# Antibody replacements against a cytochrome b5 heme-binding domain-containing protein

Target sequence, from Mesangiospermae: MAAQGIADAVQAYTGLSPAAAFTVGEITLEQLRAYDGKDPAKSILIAIRGQVYDVSRGRLFYGPQGPYSLFAGRDASRALALMSFDLNDLTGDLEGLSPDELEVLQDWEEKFKERYPVVGHLPGENGTAGAQPDHEAEKA

Starting antibody Fv, with VH and VL each numbered sequentially: VH: QVQLVQSGAEVKKPGASVKVSCKASGYNFRMYRMHWVRQAPGQGLEWMGYISTNDGTTKYNEKFKGKATMTSDTSASTAYMELSSLRSDDTAVYYCARSYLLFNLLADYWGQGTTVTVSS VL: DIVMTQSPSTLSASVGDRVTITCKASQSIYNDLAWYQQKPGKAPKLLISDASKLRSGVPSRFSGSGSGTEFTLTISSLQPDDFATYFCQQYDDDPVTFGQGTKLEIK

Predicted structure:
């Protein structure tokens, strides 16, 4: 057995991942723009209600040639609530949305959490809106 | 309950065209893509492409560009696939199947299939 | 295109047997793999998504495992209703591709 083969078997057997979870922590909307999929060395990130999701596994959709590339590197909160692909709706401003539209946003948010890791959050005002459930329980 | 009901079997001659329909019910048609998948007799499954029923955007498997044309009628909750210039090797069962818009290409519900037979 | 290769192509087994079907991807697909059951004249039925997530209403004797390039479907104790053709599917990249199928026959 080659030494490389034994090392690979130990890694698979122990279940340890060689890569640490990617995080960006607190990130501004200006900084978020750098994660729009145009740089293949960077993750693709989307902000939804103050939480920042790594959608790199969805590069088929959010990469520069994907049908949803407009969301990459942006706050998609309002656009998701409205089911809109209008660039003017790429904002975290939820003012004027109906209860039904906010429910649509919540449904999308739940599905993003199921598929994509949360890797950061937007500053202050958005952080209070996007607090993680387990984090809230810990503070209590 | 989610249902995808496809149009009935078709028998066609070479050179003709056929349009298969897939009527959806029990869910918000705009929030899903509709995929088309073919299965030739005794063969496996081949993905042909999808249509995003929210805006009509299509994505075709390169193998089927020029052969298949996918459309939808959102007001009727119906997706269509037209096959042109039919040949005997287009004989297959054609399935519609849905996936969530904005997410992966996982097909969670399938239509019953439409048999298209192309013979001289 | 990501090539999905299943083995075996045909598997003969008896009621009560444990059976294993494997699926290999030509490149990493992470856990973006589904398993389908198809009976003659019927549409495929989704059994497992995300490599190991058992779909609602699917008997617990079905299980899936694997990530990256190698995946398995296991039926722990084969029942008469389980004789069918099984397909894997990747949904990591377009075109979506399927394995060629494994026909599970009664021995």
């Amino acid at each position: 057995m080659a030494a490389q083969g034994i090392a690979d078997a130990v890694q698979a057997y122990t279940g340890l991942s060689p890569a640490a979870a990617f995080t960006v922590g607190e990130i501004t909307l200006e900084q978020l723009r750098a994660y729009d999929g145009k740089d293949p060395a960077k993750s693709i990130l989307i902000a939804i209600r103050g939480q920042v999701y790594d959608v790199s596994r969805g590069r088929l959709f959010y990469g520069p040639q994907g049908p949803y590339s407009l969301f990459a590197g942006r706050d998609a909160s309002r656009a998701l609530a409205l089911m809109s692909f209008d660039l003017n709706d790429l904002t975290g401003d939820l003012e004027g949305l109906s209860p039904d539209e906010l429910e649509v946003l919540q449904d999308w948010e739940e599905k993003f959490k199921e598929r994509y890791p949360v890797v950061g959050h937007l500053p202050g005002e958005n952080g209070t809106a996007g607090a993680q459930p387990d984090h809230e329980a810990e503070k209590a | 309950q989610v249902q995808l009901v496809q149009s009935g079997a078709e028998v066609k001659k070479p050179g003709a065209s056929v349009k298969v329909s897939c009527k959806a019910s029990g869910y918000n048609f705009r929030m899903y893509r509709m995929h088309w998948v073919r299965q030739a007799p005794g063969q496996g499954l081949e993905w042909m492409g999808y249509i995003s029923t929210n805006d009509g955007t299509t994505k075709y498997n390169e193998k089927f560009k020029g052969k298949a044309t996918m459309t939808s009628d959102t007001s009727a909750s119906t997706a269509y696939m037209e096959l042109s210039s039919l040949r005997s090797d287009d004989t297959a069962v054609y399935y519609c199947a849905r996936s969530y818009l904005l997410f992966n290409l996982l097909a969670d519900y399938w239509g019953q299939g439409t048999t298209v037979t192309v013979s001289s | 295109d990501i090539v999905m290769t299943q083995s075996p192509s045909t598997l003969s087994a008896s009621v009560g047997d444990r059976v294993t079907i494997t699926c290999k991807a030509s490149q990493s697909i992470y856990n973006d793999l589904a398993w389908y059951q198809q009976k003659p004249g019927k549409a495929p039925k989704l059994l497992i998504s995300d490599a190991s997530k058992l779909r609602s209403g699917v008997p617990s004797r079905f299980s899936g495992s694997g990530s990256g390039t190698e995946f398995t479907l296991t039926i722990s104790s084969l029942q008469p209703d389980d004789f069918a053709t099984y397909f894997c599917q990747q949904y990591d990249d377009d075109p979506v591709t399927f394995g060629q199928g494994t026909k599970l026959e009664i021995k």

All structures and binding effects here are computed predictions, not experimental findings.

## The interface rim and CDR-H3

How do VH D55→S / VL D50→G affect the predicted favourability of binding?

It goes down relative to the starting design, our first baseline. The aspartates only graze target F85 and R115, respectively. VH S55 has no lasting contact, VL G50 brushes target E110, and the antibody binds in a different pose, which such faint contacts do not readily explain.

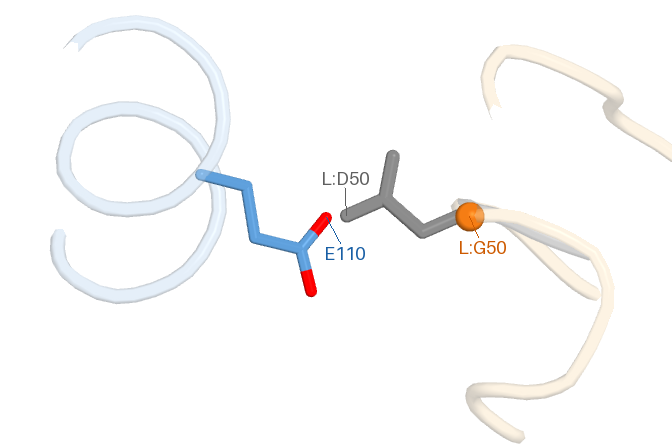
VL D50→G near target E110, with the old binder laid onto the new pose (old side chain gray, new orange, target blue). These views use one predicted model apiece and draw its polar contacts as dashes; the discussion ignores those that don't recur across predictions.

Is VH M31→R / VH T57→E / VH F103→L predicted to be beneficial, detrimental or neutral?

Roughly neutral, so the baseline stays. VH R31 keeps target W108 and trades M83 for V104 and a salt bridge to D107. VH L103 loses target W108 but retains K111, F112 and R115, adding backbone hydrogen bonds to R115 and Y116. VH position 57 has no steady partner either way. Gains and losses may cancel.

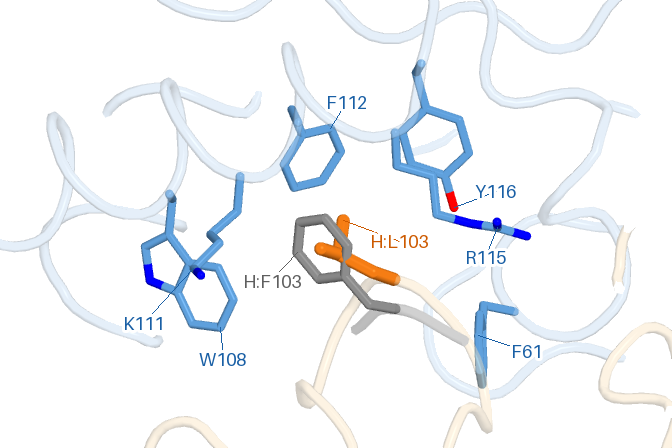
VH F103→L among target F61, W108, K111, F112, R115 and Y116.

How does VH L101→V / VL D92→H compare with the baseline in predicted affinity?

It falls short and is dropped. VH L101 rests against target Y68, whereas the shorter valine meets W108 instead. VL H92 gains only glancing contact with target R57 and L60, perhaps too little to offset losing Y68.

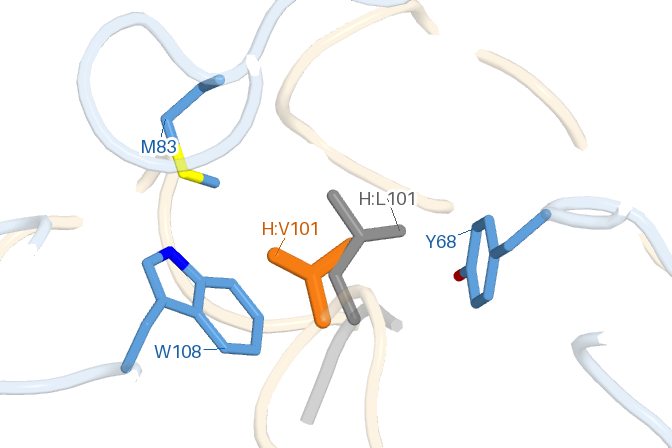
VH L101→V with target Y68, M83 and W108.

Does VH L101→M / VH F103→W reduce the modelled affinity?

Yes, it does, and the baseline stands. The original residues cover target Y68 and the W108, K111, F112 and R115 patch. Tryptophan might be too bulky there, but the variant cannot be placed reliably, so its contacts are unknown.

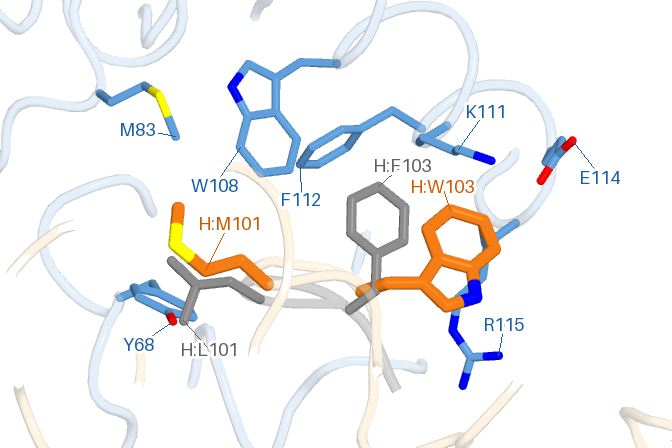
VH L101→M / VH F103→W with target Y68, M83, W108, K111, F112, E114 and R115.

Does VH F103→R / VL D32→T show enhanced predicted affinity over the baseline?

No, it is greatly diminished, and the variant is discarded. No reliable pose emerges, but charge is a plausible cause. Threonine cannot reproduce the salt bridges from VL D32 to target R57 and R115, and arginine brings positive charge to a site beside target K111 and R115.

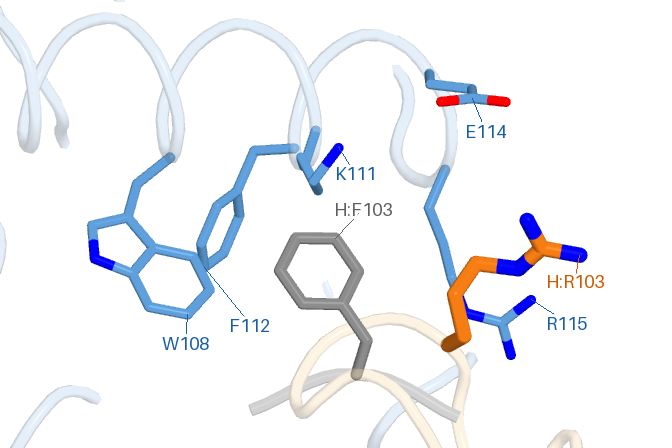
VH F103→R laid onto the earlier pose, with target W108, K111, F112, E114 and R115.

What happens to the computed favourability of binding with VH N54→H / VH F103→I?

It goes up sharply, and this variant becomes the baseline. Where asparagine only skimmed target M83 and F85, VH H54 packs against both and hydrogen-bonds to the M83 backbone. VH I103 keeps the phenylalanine's partners and adds a backbone hydrogen bond to target Y116, while VH L102 gains target F112. Both sites seem to fit more closely, though neither replacement is tested alone.

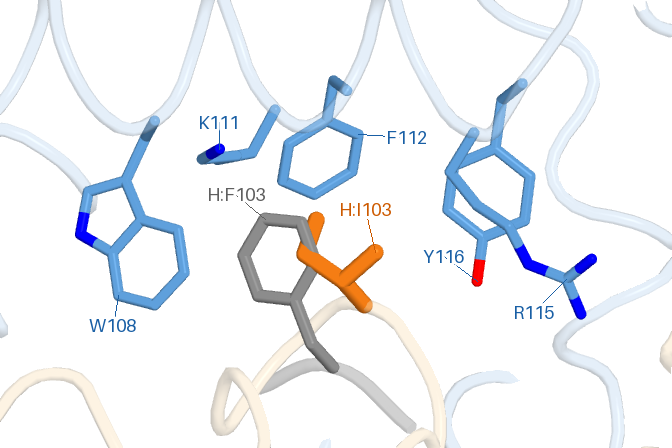
VH F103→I against target W108, K111, F112, R115 and Y116.

## Around target L60, Y68 and K111

Which label fits the prediction for VH N104→T / VH L106→R / VL D92→Y: beneficial, detrimental or neutral?

Detrimental, so none is kept. VH T104 still grazes target F61 but no longer R115, VL position 92 moves its light contact from target R57 to L60, and VH position 106 remains unengaged. The cost may lie elsewhere: VH L101 leaves target Y68, and VL K53 loses its salt bridge to target E114.

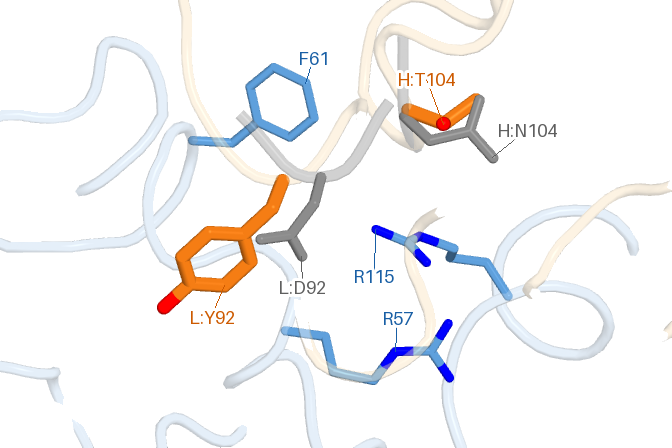
VL D92→Y / VH N104→T with target R57, F61 and R115.

How does the expected affinity of VH L101→W / VL Y30→A compare with the baseline's?

It falls far short, and the baseline holds. VH W101 keeps target Y68, hydrogen-bonds to it, and spreads onto M83, F85 and W108. VL A30, however, loses the tyrosine's packing against target R57. That loss, or strain from fitting the large indole ring, may outweigh the extra contacts.

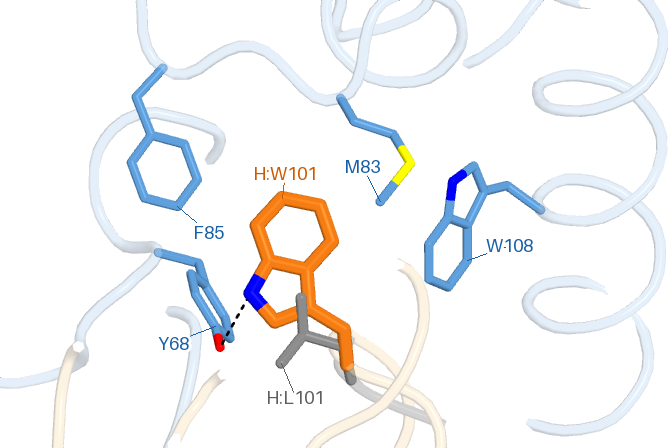
VH L101→W among target Y68, M83, F85 and W108.

Is VH R33→E / VL D93→E predicted to reduce affinity?

Yes, severely, so both are dropped. VH position 33 exchanges packing against target F61 for a hydrogen bond to Y68, and VH L101 gains target W108. VL position 93 just brushes target L60 either way. The charge reversal is the likelier cause, since the target site carries several positive residues, but it is not isolated.

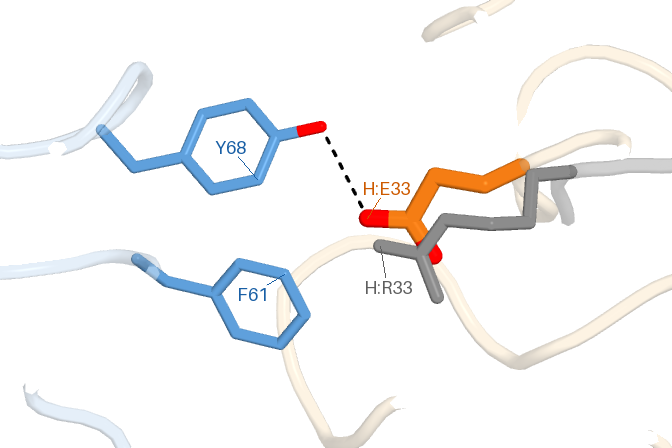
VH R33→E beside target F61 and Y68.

Does VH Y100→D / VL D92→Y / VL D93→S enhance the modelled affinity?

Yes, and all three enter the baseline. VH Y100 leaned on target W108 and K111 and hydrogen-bonded to the lysine. Aspartate gives up W108 but forms a salt bridge with K111, which also gains packing from VH M31 and a hydrogen bond from VH Y32. VH R33 adds a hydrogen bond to target Y68. Both VL replacements merely graze target L60, and VL D94 stops packing there, so the network around K111 is the likeliest, though unproven, source of the gain.

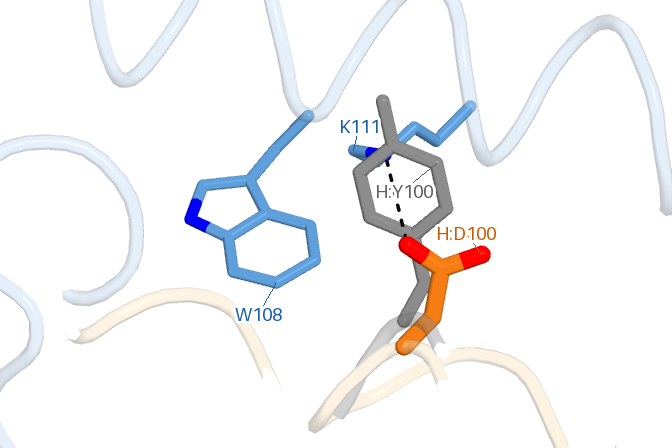
VH Y100→D with target W108 and K111.

## The aromatic patch and its charged border

How is the predicted favourability of binding affected by VH L106→R / VL N31→D?

It is essentially unaffected, and the baseline stays. VL D31 turns a hydrogen bond with target R57 into a salt bridge, while VH position 106 still has no partner. VL D94 regains target L60, but VH M31 loses target K111. The bridge may add little because VL D32 already pairs with that arginine.

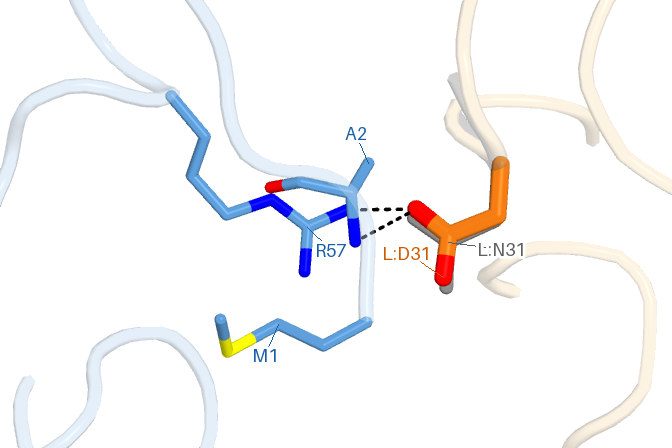
VL N31→D with target M1, A2 and R57, the old binder laid onto the new pose.

Is the computed effect of VH R33→Y / VH S52→M / VH L102→Y beneficial, detrimental or neutral?

Detrimental, and the variant is set aside. VH Y33 preserves the arginine's contacts, VH M52 packs against target Y68 and F85 where serine hardly reached Y68, and VH Y102 adds target L80 and F85. Neighbours pick up some packing, but VH H54 loses target F85, VH M31 loses target K111, and VH L101 loses its backbone hydrogen bond to target Y68. The added bulk may displace useful interactions.

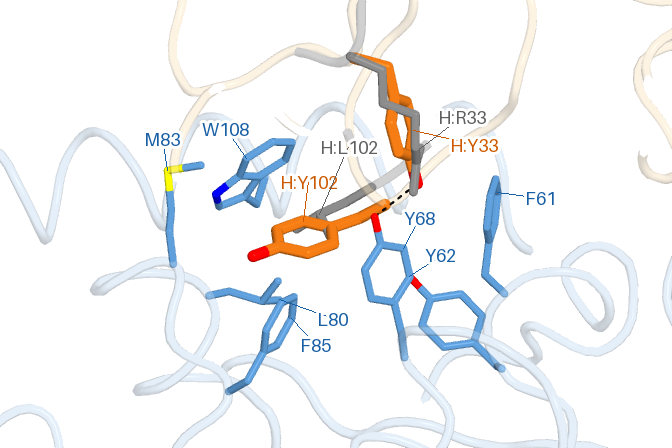
VH L102→Y / VH R33→Y with target F61, Y62, Y68, L80, M83, F85 and W108, the old binder laid onto the new pose.

Where does VH Y32→P / VL K53→R stand against the baseline in predicted affinity?

Far below it, so neither is kept. Proline removes the hydrogen bond to target K111, and VL R53 replaces the salt bridge to target E114 with packing and a hydrogen bond to its backbone. The pose shifts, and VH R30, M31 and R33 lose packing against target M83, K111 and Y68, respectively. Proline's rigid backbone may distort CDR-H1.

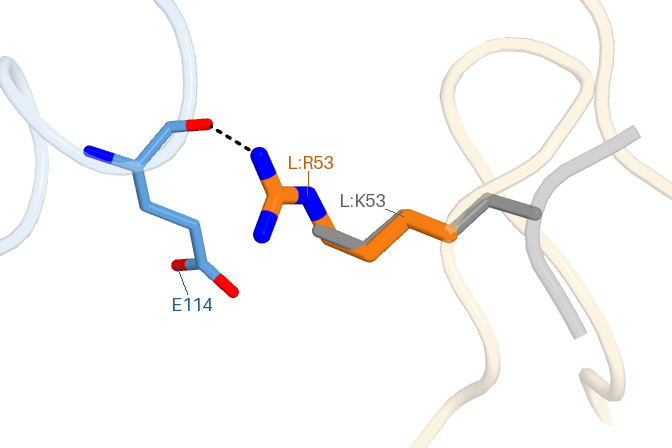
VL K53→R beside target E114.

Does VH N104→T / VH A107→L / VL N31→D reduce the expected affinity?

No, it stays about the same, and the baseline is retained. VH T104 settles more firmly against target R115, VL D31 again forms a salt bridge with target R57, and VH position 107 remains unengaged. These gains may be offset as VH M31 and D100 let go of target K111.

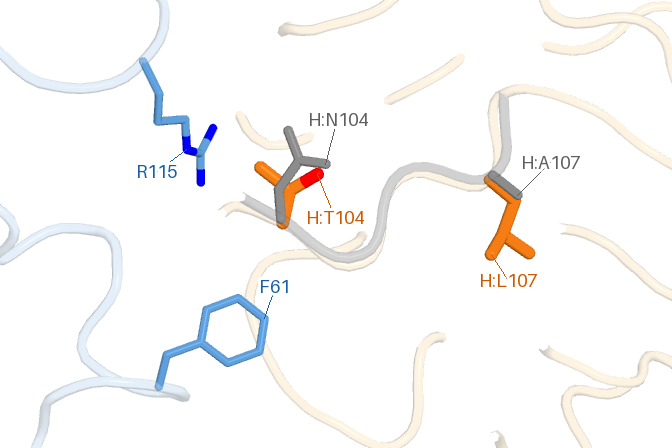
VH N104→T / VH A107→L with target F61 and R115, the old binder laid onto the new pose.

Is predicted affinity enhanced by VH M31→R / VH N104→T / VL D32→E?

No, it is diminished, and the variant is dropped. VH R31 trades target K111 for a salt bridge to D107, VH T104 rests on target R115, and VL E32 keeps the aspartate's bridges. Meanwhile VH R30 loses target M83, and VH L102 loses target F71 and F112, suggesting looser hydrophobic packing.

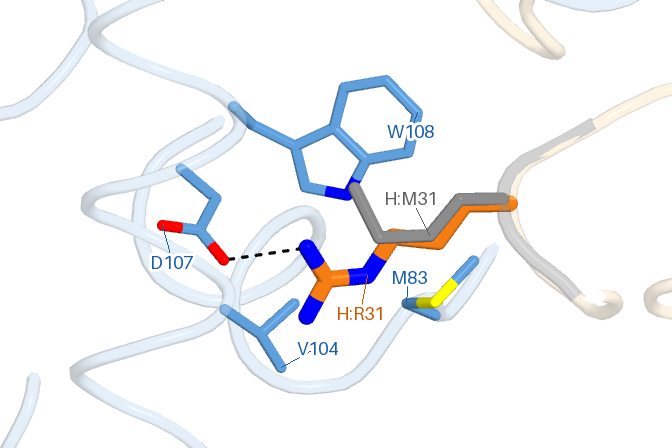
VH M31→R with target M83, V104, D107 and W108, the old binder laid onto the new pose.

What do VL Y92→A / VL D94→T do to the modelled favourability of binding?

They leave it about the same and are not adopted. Both positions only skim target L60 before and after, so these side chains probably contribute little. VH L101 gains target W108 without evident benefit.

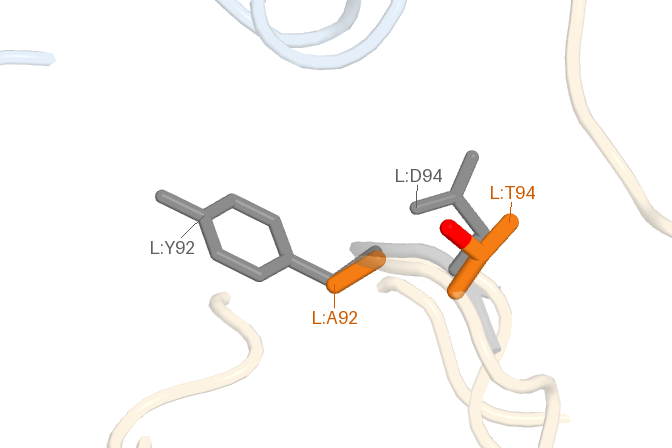
VL Y92→A / VL D94→T, the old binder laid onto the new pose, with no target residue close enough to draw.

## The whole interface

The best design carries VH N54→H / VH Y100→D / VH F103→I / VL D92→Y / VL D93→S. Its interface is confidently modelled, and it is predicted to bind far better than the start.

Its sequence: VH: QVQLVQSGAEVKKPGASVKVSCKASGYNFRMYRMHWVRQAPGQGLEWMGYISTHDGTTKYNEKFKGKATMTSDTSASTAYMELSSLRSDDTAVYYCARSDLLINLLADYWGQGTTVTVSS VL: DIVMTQSPSTLSASVGDRVTITCKASQSIYNDLAWYQQKPGKAPKLLISDASKLRSGVPSRFSGSGSGTEFTLTISSLQPDDFATYFCQQYYSDPVTFGQGTKLEIK

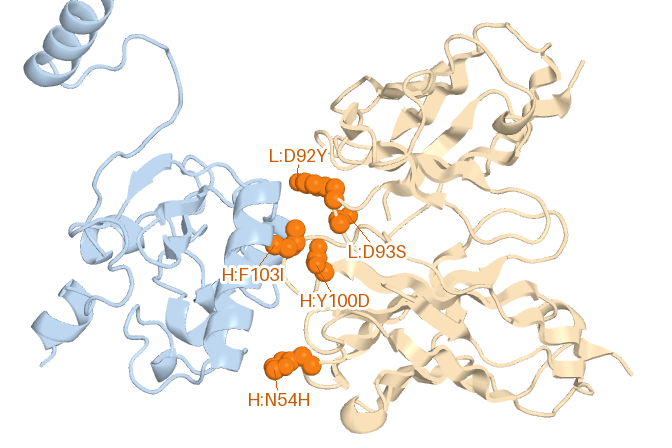
The final complex, with the target pale blue, the binder pale orange and the replaced side chains as orange spheres.

The predictions favor medium-sized aliphatic side chains in CDR-H3: VH L101 on target Y68, VH L102 among target Y68, F71, W108 and F112, VH I103 against target K111, F112 and R115, and VH L105 on target L60 and F61. Alongside, they favor VH H54 at target M83 and F85, and VH R33 at target F61 and Y68.

Around this core, they favor complementary charges. VH D100 pairs with target K111, supported by VH M31 and Y32. VL D32 and D50 pair with target R57 and R115, and VL K53 with target E114.

Because replacements come in groups, individual warnings are tentative. The predictions disfavor large aromatics replacing VH residues 101 to 103, arginine at VH 103, glutamate at VH 33, proline at VH 32, and removal of VL Y30, D32 or D50. Extra contacts offer little predicted benefit when established ones are lost in exchange.